# Side-chain swaps in a minibinder against an anti-sigma B factor antagonist

The starting design is a 72-residue helical minibinder that lays its first two helices against a mostly helical face of the anti-sigma B factor antagonist from Micromonospora. All structures and outcomes here are computed, not measured, and come from assessing the predicted interface.

Target sequence: MDRSDPSVPVVRVGGDLAYASAAPLRAEVDRLLAERPRALVLDFGDLLFLDSTGLSVIVHAWREGQHAGTTIELRAVPRFLATILDMTGVTGLLQRPPADGRPGQPASGSTASA

Starting design: QPEFDIFYDDIKIILNLIIENFEKVKKLSKGDRRKRIKLTYAFFEDALRKGGSRFQALFDRFIELVEEAEKQ

The predicted pose of the binder on its target:
Amino acid sequence: MDRSDPSVPVVRVGGDLAYASAAPLRAEVDRLLAERPRALVLDFGDLLFLDSTGLSVIVHAWREGQHAGTTIELRAVPRFLATILDMTGVTGLLQRPPADGRPGQPASGSTASA
Amino acid sequence: QPEFDIFYDDIKIILNLIIENFEKVKKLSKGDRRKRIKLTYAFFEDALRKGGSRFQALFDRFIELVEEAEKQ
């Protein structure tokens, strides 16, 4: 029996991630991120196809993860998806840590005259 | 389609990434460059079909980059 970490929910994304299925996934991502988990895992082990609206949901998850302080992790990425992520440049975007996961600590000038 | 607008901003991010990342195309082998152009062209066309003229300026910029790359 697998132990689920409730601070790291996992969403399985299977079949076609395209226009007809993109909005439900986007809404589920929003619902999960409202809990501000430490990380959100998108598991693509059963993914068969992706179009531009499907890819946009991955970017959306990353953007909203930034706002929530949640790390977005991709799991079980098939080769075709890895190729798409690399060739579109999304791979580089996803490697950034979430900004809200760091307090505005300053060692620095966050306390400056602003 | 009433829900396309929820995807607009993130698709625009992807299209800008494709354009920005395209500057690395000249470092690729000829075969890898053609593959990247084919895939990214398909994504741009899909986005233009769904979002209409709102993406036209980005598409025009992408076409310029593709034409420049094909002259090698």

On binder helix 1, Phe7 sits among target Tyr19, Ala22, Ala23, Arg26 and Thr53, and Asp10 forms a salt bridge with target Arg63. Binder Ile14, Leu17 and Ile18 cover a largely nonpolar stretch that includes target Leu55, Val59, Thr88, Val90 and Leu93. On helix 2, binder Leu39 and Phe43 meet target Ile84, while binder Asp46 and Lys50 lie beside target Asp51. Every swap is made in the binder, on the best design so far, called the parent sequence.

## Trial 1: D46S

With D46S, predicted binding weakens. Binder Asp46 hydrogen-bonds to the side chain and backbone of target Ser52, whereas the shorter serine hardly reaches it. The salt bridge from binder Lys50 to target Asp51 also disappears. These losses appear to outweigh any relief from removing a negative charge near Asp51 in this design, and the swap is dropped.

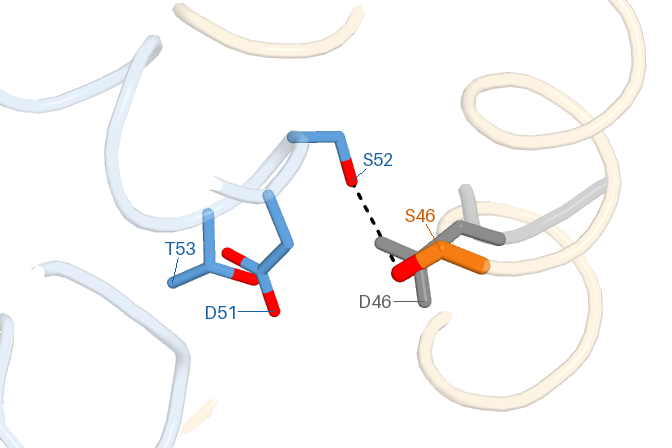
D46S beside target Asp51, Ser52 and Thr53, with the old side chain in gray, the new one in orange and target residues in blue. Each close-up shows one of several predicted models, with close polar atoms joined by dashes; a bond that most other predictions lack is treated as absent in the text.

## Trial 2: E3A+F4V+I11L+K35A

The E3A+F4V+I11L+K35A variant's affinity is estimated to be far lower than that of the parent sequence. All four original residues only graze the target. Binder Leu11 settles against target Ser52 and Ser56, while binder Val4 and Ala35 fall out of steady contact. Such small shifts do not explain so large a loss. The starting design is retained.

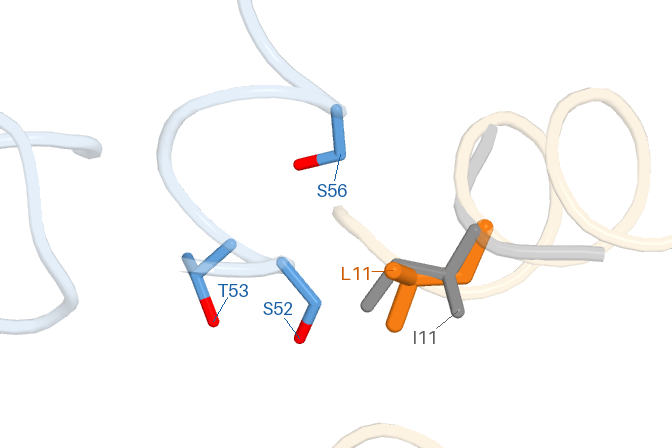
I11L with target Ser52, Thr53 and Ser56.

## Trial 3: Q1L+I6E+N21Y+K50L

The likely effect of Q1L+I6E+N21Y+K50L is that binding gets much weaker. The variant cannot be placed reliably on the target, so only the old contacts offer clues. Leucine can supply neither the hydrogen bond from binder Gln1 to target Tyr19 nor the salt bridge from binder Lys50 to target Asp51. No single swap can be blamed, and none is kept.

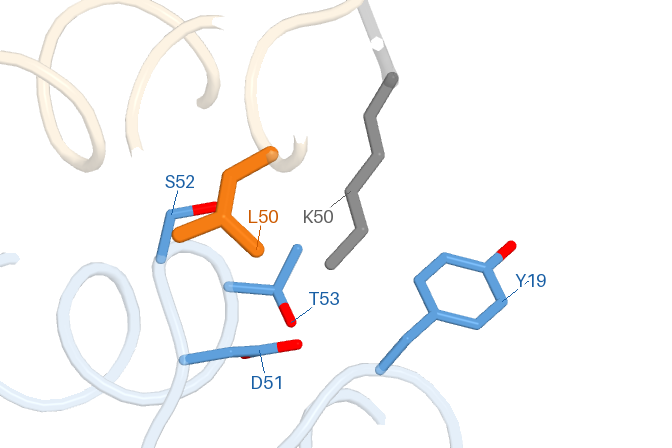
K50L, overlaid on the parent sequence's pose, near target Tyr19, Asp51, Ser52 and Thr53.

## Trial 4: I6M+F7R+D9N+D46P

With I6M+F7R+D9N+D46P, modelled binding weakens sharply, and no dependable pose emerges. Arginine replaces the well-packed ring of binder Phe7 with a positive charge near target Arg26, and proline at position 46 may distort helix 2. Either is a plausible cause. The parent sequence stands.

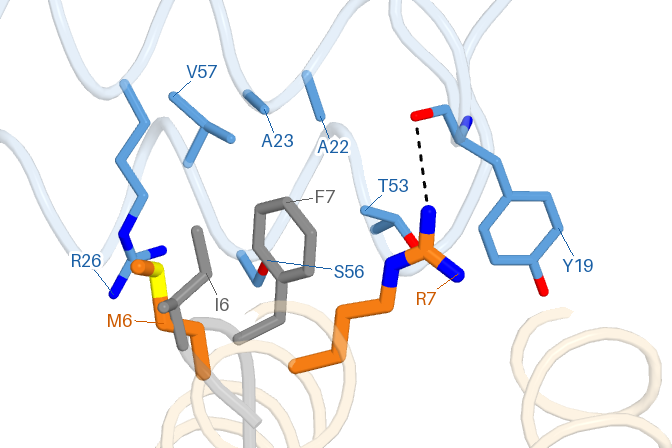
F7R and I6M amid target residues including Tyr19, Ala22, Ala23 and Arg26.

## Trial 5: T40N

The T40N variant's affinity is estimated to be higher than that of the parent sequence. Binder Thr40, on helix 2, only brushes target Met87, but asparagine hydrogen-bonds to that residue's backbone. The amide extends farther than the threonine hydroxyl, which probably lets it reach this polar group. T40N is carried forward.

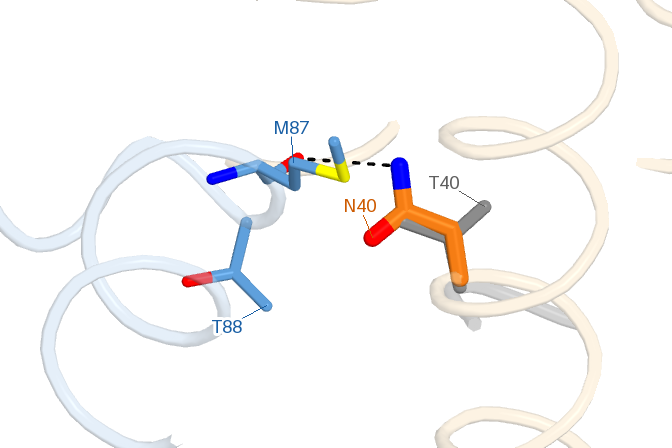
T40N beside target Met87 and Thr88.

## Trial 6: N21S+N40A+K50Q

N21S+N40A+K50Q is predicted to make binding much weaker. Binder Ala40 forfeits the new bond to target Met87, and binder Gln50 trades the salt bridge with target Asp51 and contact with target Tyr19 for a hydrogen bond to target Thr53. Binder Phe4 and Ile11 also lose some packing. Trial 5 suggests that removing Asn40 contributes, although its share is unknown. The set is discarded.

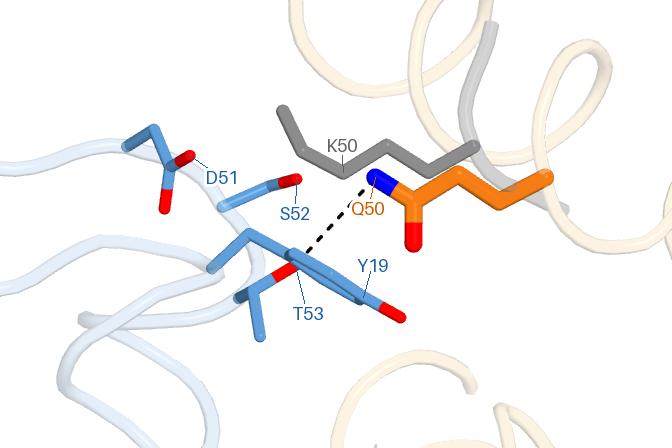
K50Q with target Tyr19, Asp51, Ser52 and Thr53.

## Trial 7: F7W+D10N+L39I+A47Y

With F7W+D10N+L39I+A47Y, computed binding weakens greatly. Binder Trp7 leaves the pocket that phenylalanine fills, perhaps because it is too large. Neutral Asn10 on the binder hydrogen-bonds to target His60 but gives up the salt bridge with target Arg63, and binder Ile39 loses target Ile84.

Binder Tyr47 does engage target Ser52, and binder Glu3 and Asp9 gain salt bridges to target Arg26 and Arg63, respectively. These additions apparently cannot replace the lost contacts, and the parent sequence is unchanged.

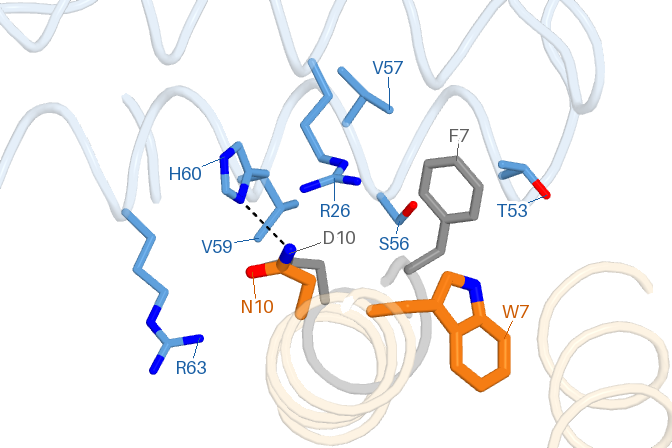
D10N and F7W with target residues including Arg26, Ser56, His60 and Arg63.

## Trial 8: F4M+I14V+L17M+D46M

The affinity of F4M+I14V+L17M+D46M is estimated to fall far below that of the parent sequence. Its placement on the target is uncertain. Valine shortens binder Ile14, which rests on target Leu55, Ser56 and Val59, and methionine lacks the polar group through which binder Asp46 bonds to target Ser52. Both changes could matter, but neither is isolated. None of the swaps is kept.

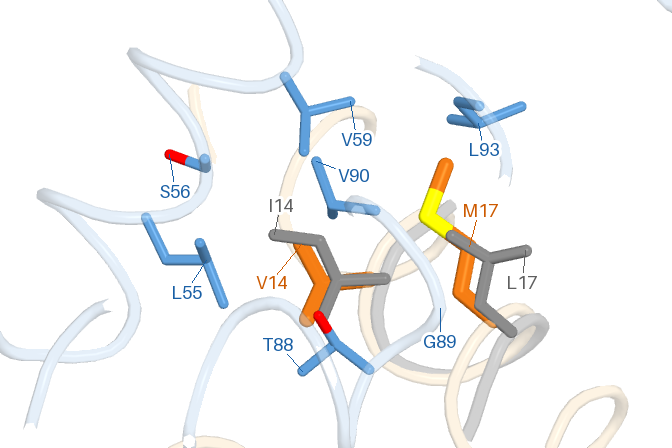
I14V and L17M with target residues including Leu55, Val59, Val90 and Leu93.

## Trial 9: I14K+I18V+A47I+K50L

The expected effect of I14K+I18V+A47I+K50L is much weaker binding, again without a trustworthy pose. Lysine at binder position 14 would bring a charge against nonpolar target Leu55 and Val59, which is usually costly. Leucine at binder position 50 also removes the charge partner of target Asp51. The parent sequence stays.

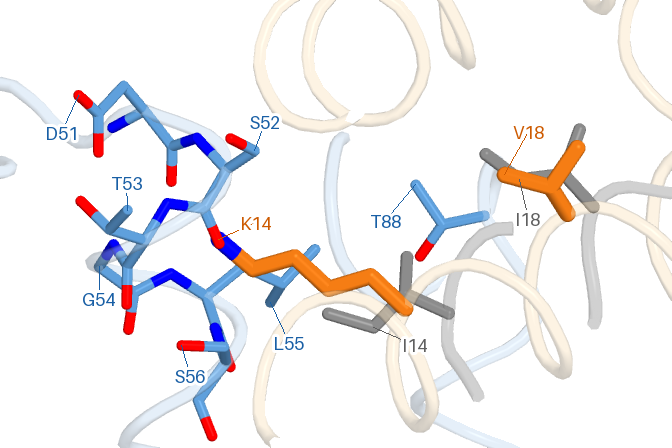
I14K and I18V, overlaid on the parent sequence's pose, near target residues including Leu55, Ser56 and Thr88.

## Trial 10: I6P+F43I+K50H

With I6P+F43I+K50H, predicted binding improves. Binder Pro6 keeps the packing and backbone hydrogen bond to target Arg26, and it sits early in helix 1, where proline is more easily tolerated. Binder Ile43 gives up the phenylalanine's close fit against target Asp51, Ser52, Leu55 and Ile84. Binder His50 stays on target Tyr19 without the salt bridge to target Asp51.

Elsewhere, binder Asp10 and Asp46 gain packing while binder Phe4, Phe7 and Ile11 lose some, so the contacts do not readily explain the improvement. All three swaps are carried forward.

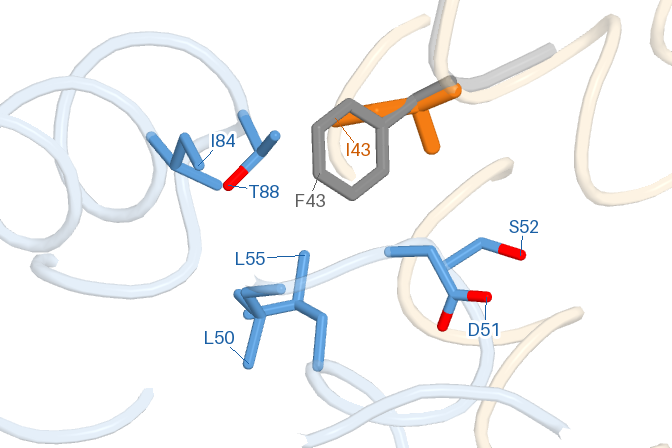
F43I among target residues including Ser52, Leu55, Ile84 and Thr88.

## Trial 11: L39V

The L39V variant's affinity is estimated to be close to that of the parent sequence. Valine on helix 2 still contacts target Ile84 and Met87, suggesting that a smaller nonpolar side chain suffices for this patch. Binder Asp10 gains a salt bridge to target Arg26, while some packing along helix 1 is lost. Leucine remains in the parent sequence.

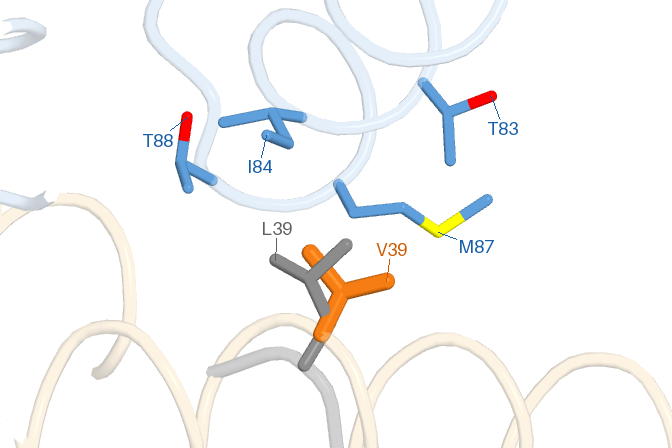
L39V with target Thr83, Ile84, Met87 and Thr88.

## Trial 12: F7A

The likely effect of F7A is that binding gets weaker. The ring of binder Phe7 lies against target Ala22, Ala23, Arg26, Thr53 and Val57, whereas alanine only skims target Arg26 and Ser56. Emptying this pocket probably causes the loss, despite a new salt bridge from binder Asp10 to target Arg26. The swap is dropped.

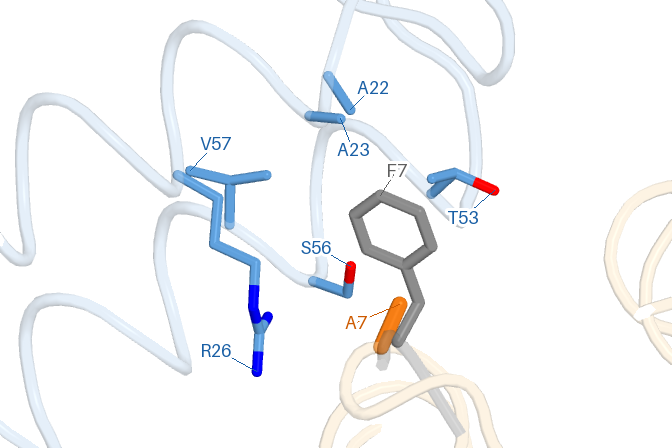
F7A with target Ala22, Ala23, Arg26, Thr53, Ser56 and Val57.

## Trial 13: D46S

With D46S on the present parent sequence, modelled binding holds steady. Unlike in trial 1, binder Ser46 preserves the hydrogen bonds to target Ser52, and the backbone of binder Ala47 now bonds to it as well. There is also no longer a salt bridge at binder position 50 to lose. The cost of this swap thus seems to depend on its neighbors. Aspartate is retained.

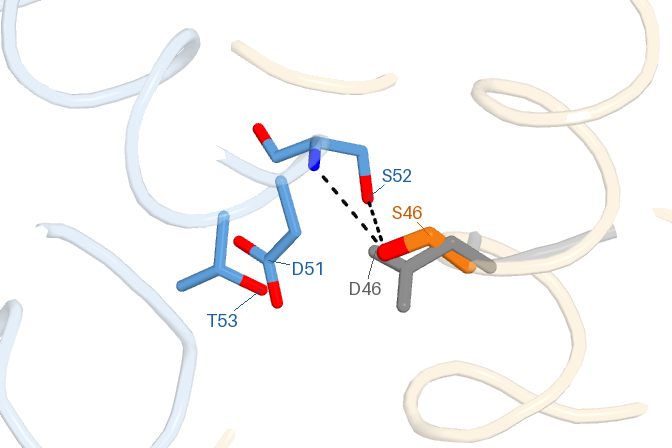
D46S next to target Asp51, Ser52 and Thr53.

## Trial 14: F7Y+K35L+L39V+D46S

The F7Y+K35L+L39V+D46S variant's affinity is estimated to exceed that of the parent sequence. Binder Tyr7 keeps a ring in the pocket and adds a hydrogen bond to the backbone of target Ala23. Binder Leu35, like the lysine before it, scarcely meets target Met87. Binder Val39 and Ser46 maintain the nonpolar contacts and hydrogen bonds seen in their single trials.

Because L39V and D46S were about neutral alone on this parent sequence, the tyrosine hydroxyl is a plausible contributor, but K35L or a combined effect cannot be excluded. All four swaps are carried forward.

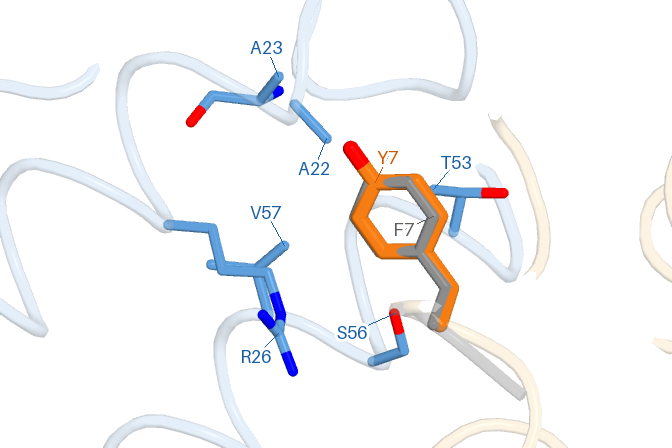
F7Y with target Ala22, Ala23, Arg26, Thr53, Ser56 and Val57.

## Trial 15: H50K

H50K is predicted to make binding much weaker. The restored binder lysine touches target Tyr19, as histidine does, but does not recover its earlier salt bridge with target Asp51. Binder Phe4 loses its packing against target Tyr19, and binder Ile11 against target Ser56. In this setting, the histidine ring may help seat both helices, and it is kept.

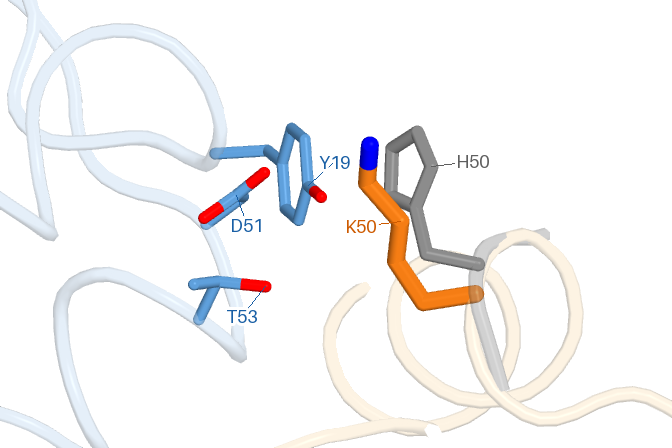
H50K near target Tyr19, Asp51 and Thr53.

## Trial 16: V66A

With V66A, computed binding stays about level. Binder position 66 lies on helix 3, and neither side chain makes lasting contact with the target, which probably explains the result. Valine stays.

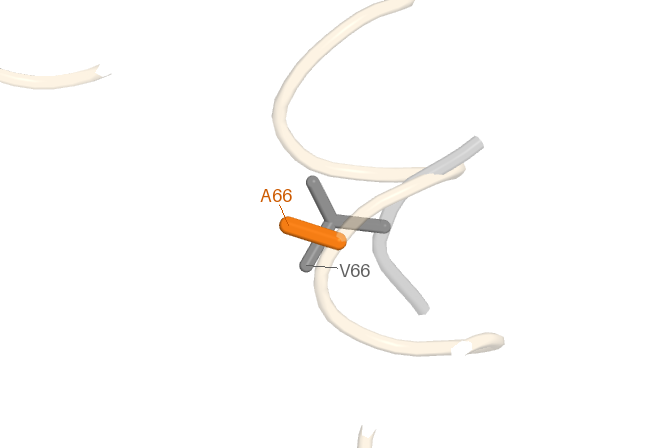
V66A, with no target residue close enough to be drawn.

## Trial 17: P6Q+I18Y+K24L+R36I

The affinity of P6Q+I18Y+K24L+R36I is estimated to be far lower than that of the parent sequence, and its pose is unresolved. Tyrosine may crowd the spot where binder Ile18 meets target Thr88. Isoleucine cannot reproduce the hydrogen bond from binder Arg36 to the backbone of target Met87. The causes cannot be separated, and the set is discarded.

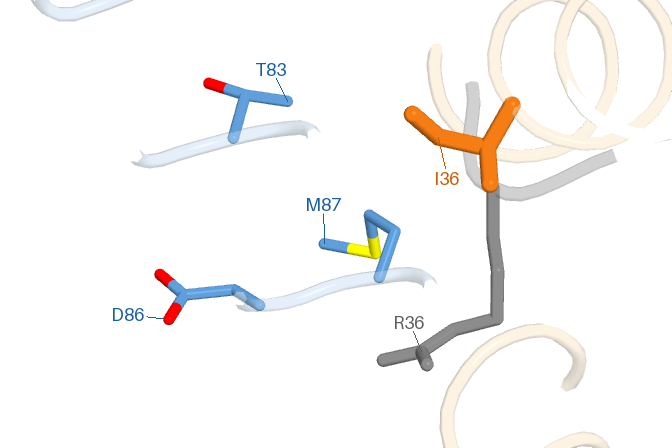
R36I with target Thr83, Asp86 and Met87.

## Trial 18: L28M

The likely effect of L28M is that binding gets neither stronger nor weaker. This binder loop position does not engage the target before or after the swap, and both side chains are nonpolar and similar in size. Leucine is retained.

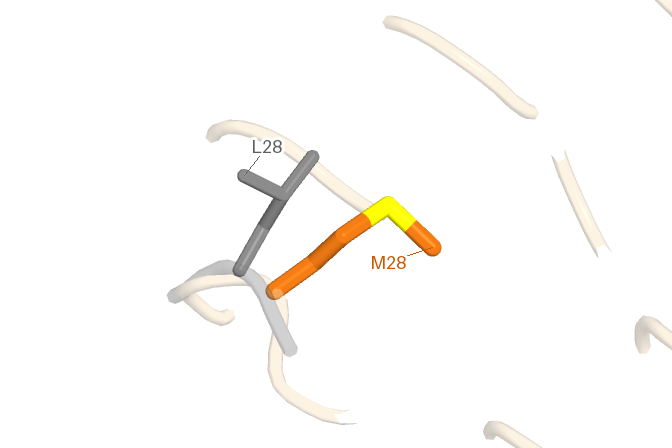
L28M, with no target residue near enough to appear.

## Trial 19: I13L

With I13L, predicted binding holds steady. Binder Ile13 leans on target Arg63, while leucine makes only glancing contact with target Val59 and Leu93. That packing on the arginine therefore seems to add little. The parent sequence is unchanged.

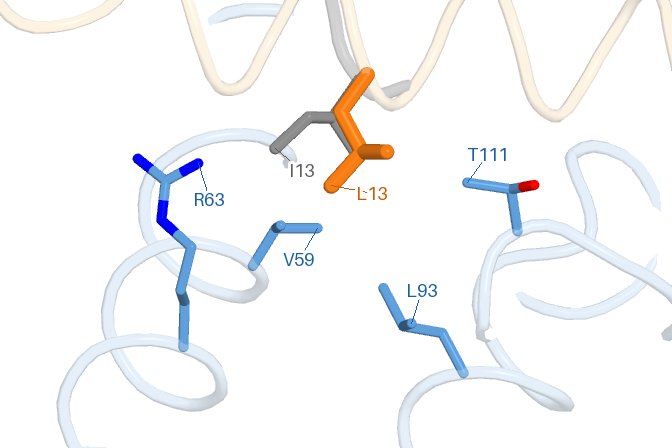
I13L with target residues including Val59, Arg63 and Leu93.

## The resulting design and what the target favors

The best design is the variant from trial 14, which carries I6P+F7Y+K35L+L39V+T40N+F43I+D46S+K50H relative to the start. It is predicted to bind far better than the starting design, and its interface is modelled with confidence.

Final design: QPEFDPYYDDIKIILNLIIENFEKVKKLSKGDRRLRIKVNYAIFESALRHGGSRFQALFDRFIELVEEAEKQ

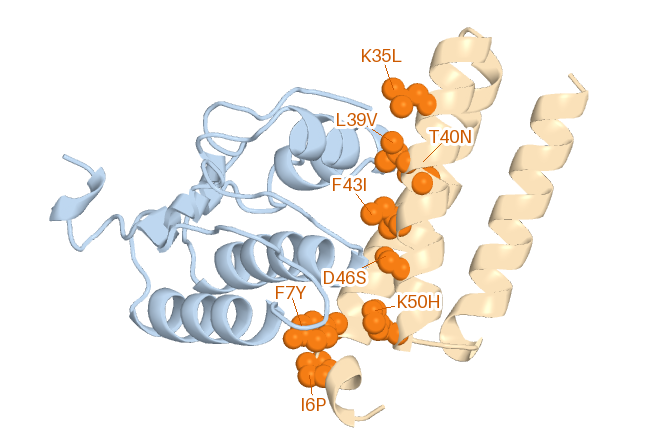
The whole final complex, with the target in pale blue, the binder in pale orange and side chains that differ from the start as orange spheres.

On binder helix 1, the predictions favor phenylalanine or tyrosine at position 7, filling the pocket lined by target Ala22, Arg26, Thr53 and Val57. Tyrosine also reaches the backbone of target Ala23. The best design keeps an acid at position 10 for target Arg63 and aliphatic side chains at 14, 17 and 18 for the adjoining nonpolar surface, although these positions were changed only in groups.

On helix 2, the predictions favor asparagine at 40 for the backbone of target Met87, which binder Arg36 also engages, and histidine at 50 against target Tyr19. Leucine or valine serves at 39. Position 46 accepts aspartate or serine, apparently provided that the hydrogen bonds to target Ser52 survive. Modest swaps at binder positions 13, 28 and 66 make little difference.

The predictions argue most directly against shrinking binder position 7 to alanine or returning position 50 to lysine in the final design. Grouped swaps give less certain warnings against arginine or tryptophan at 7, a neutral residue at 10, a charge at 14, a bulky ring at 18 and proline at 46.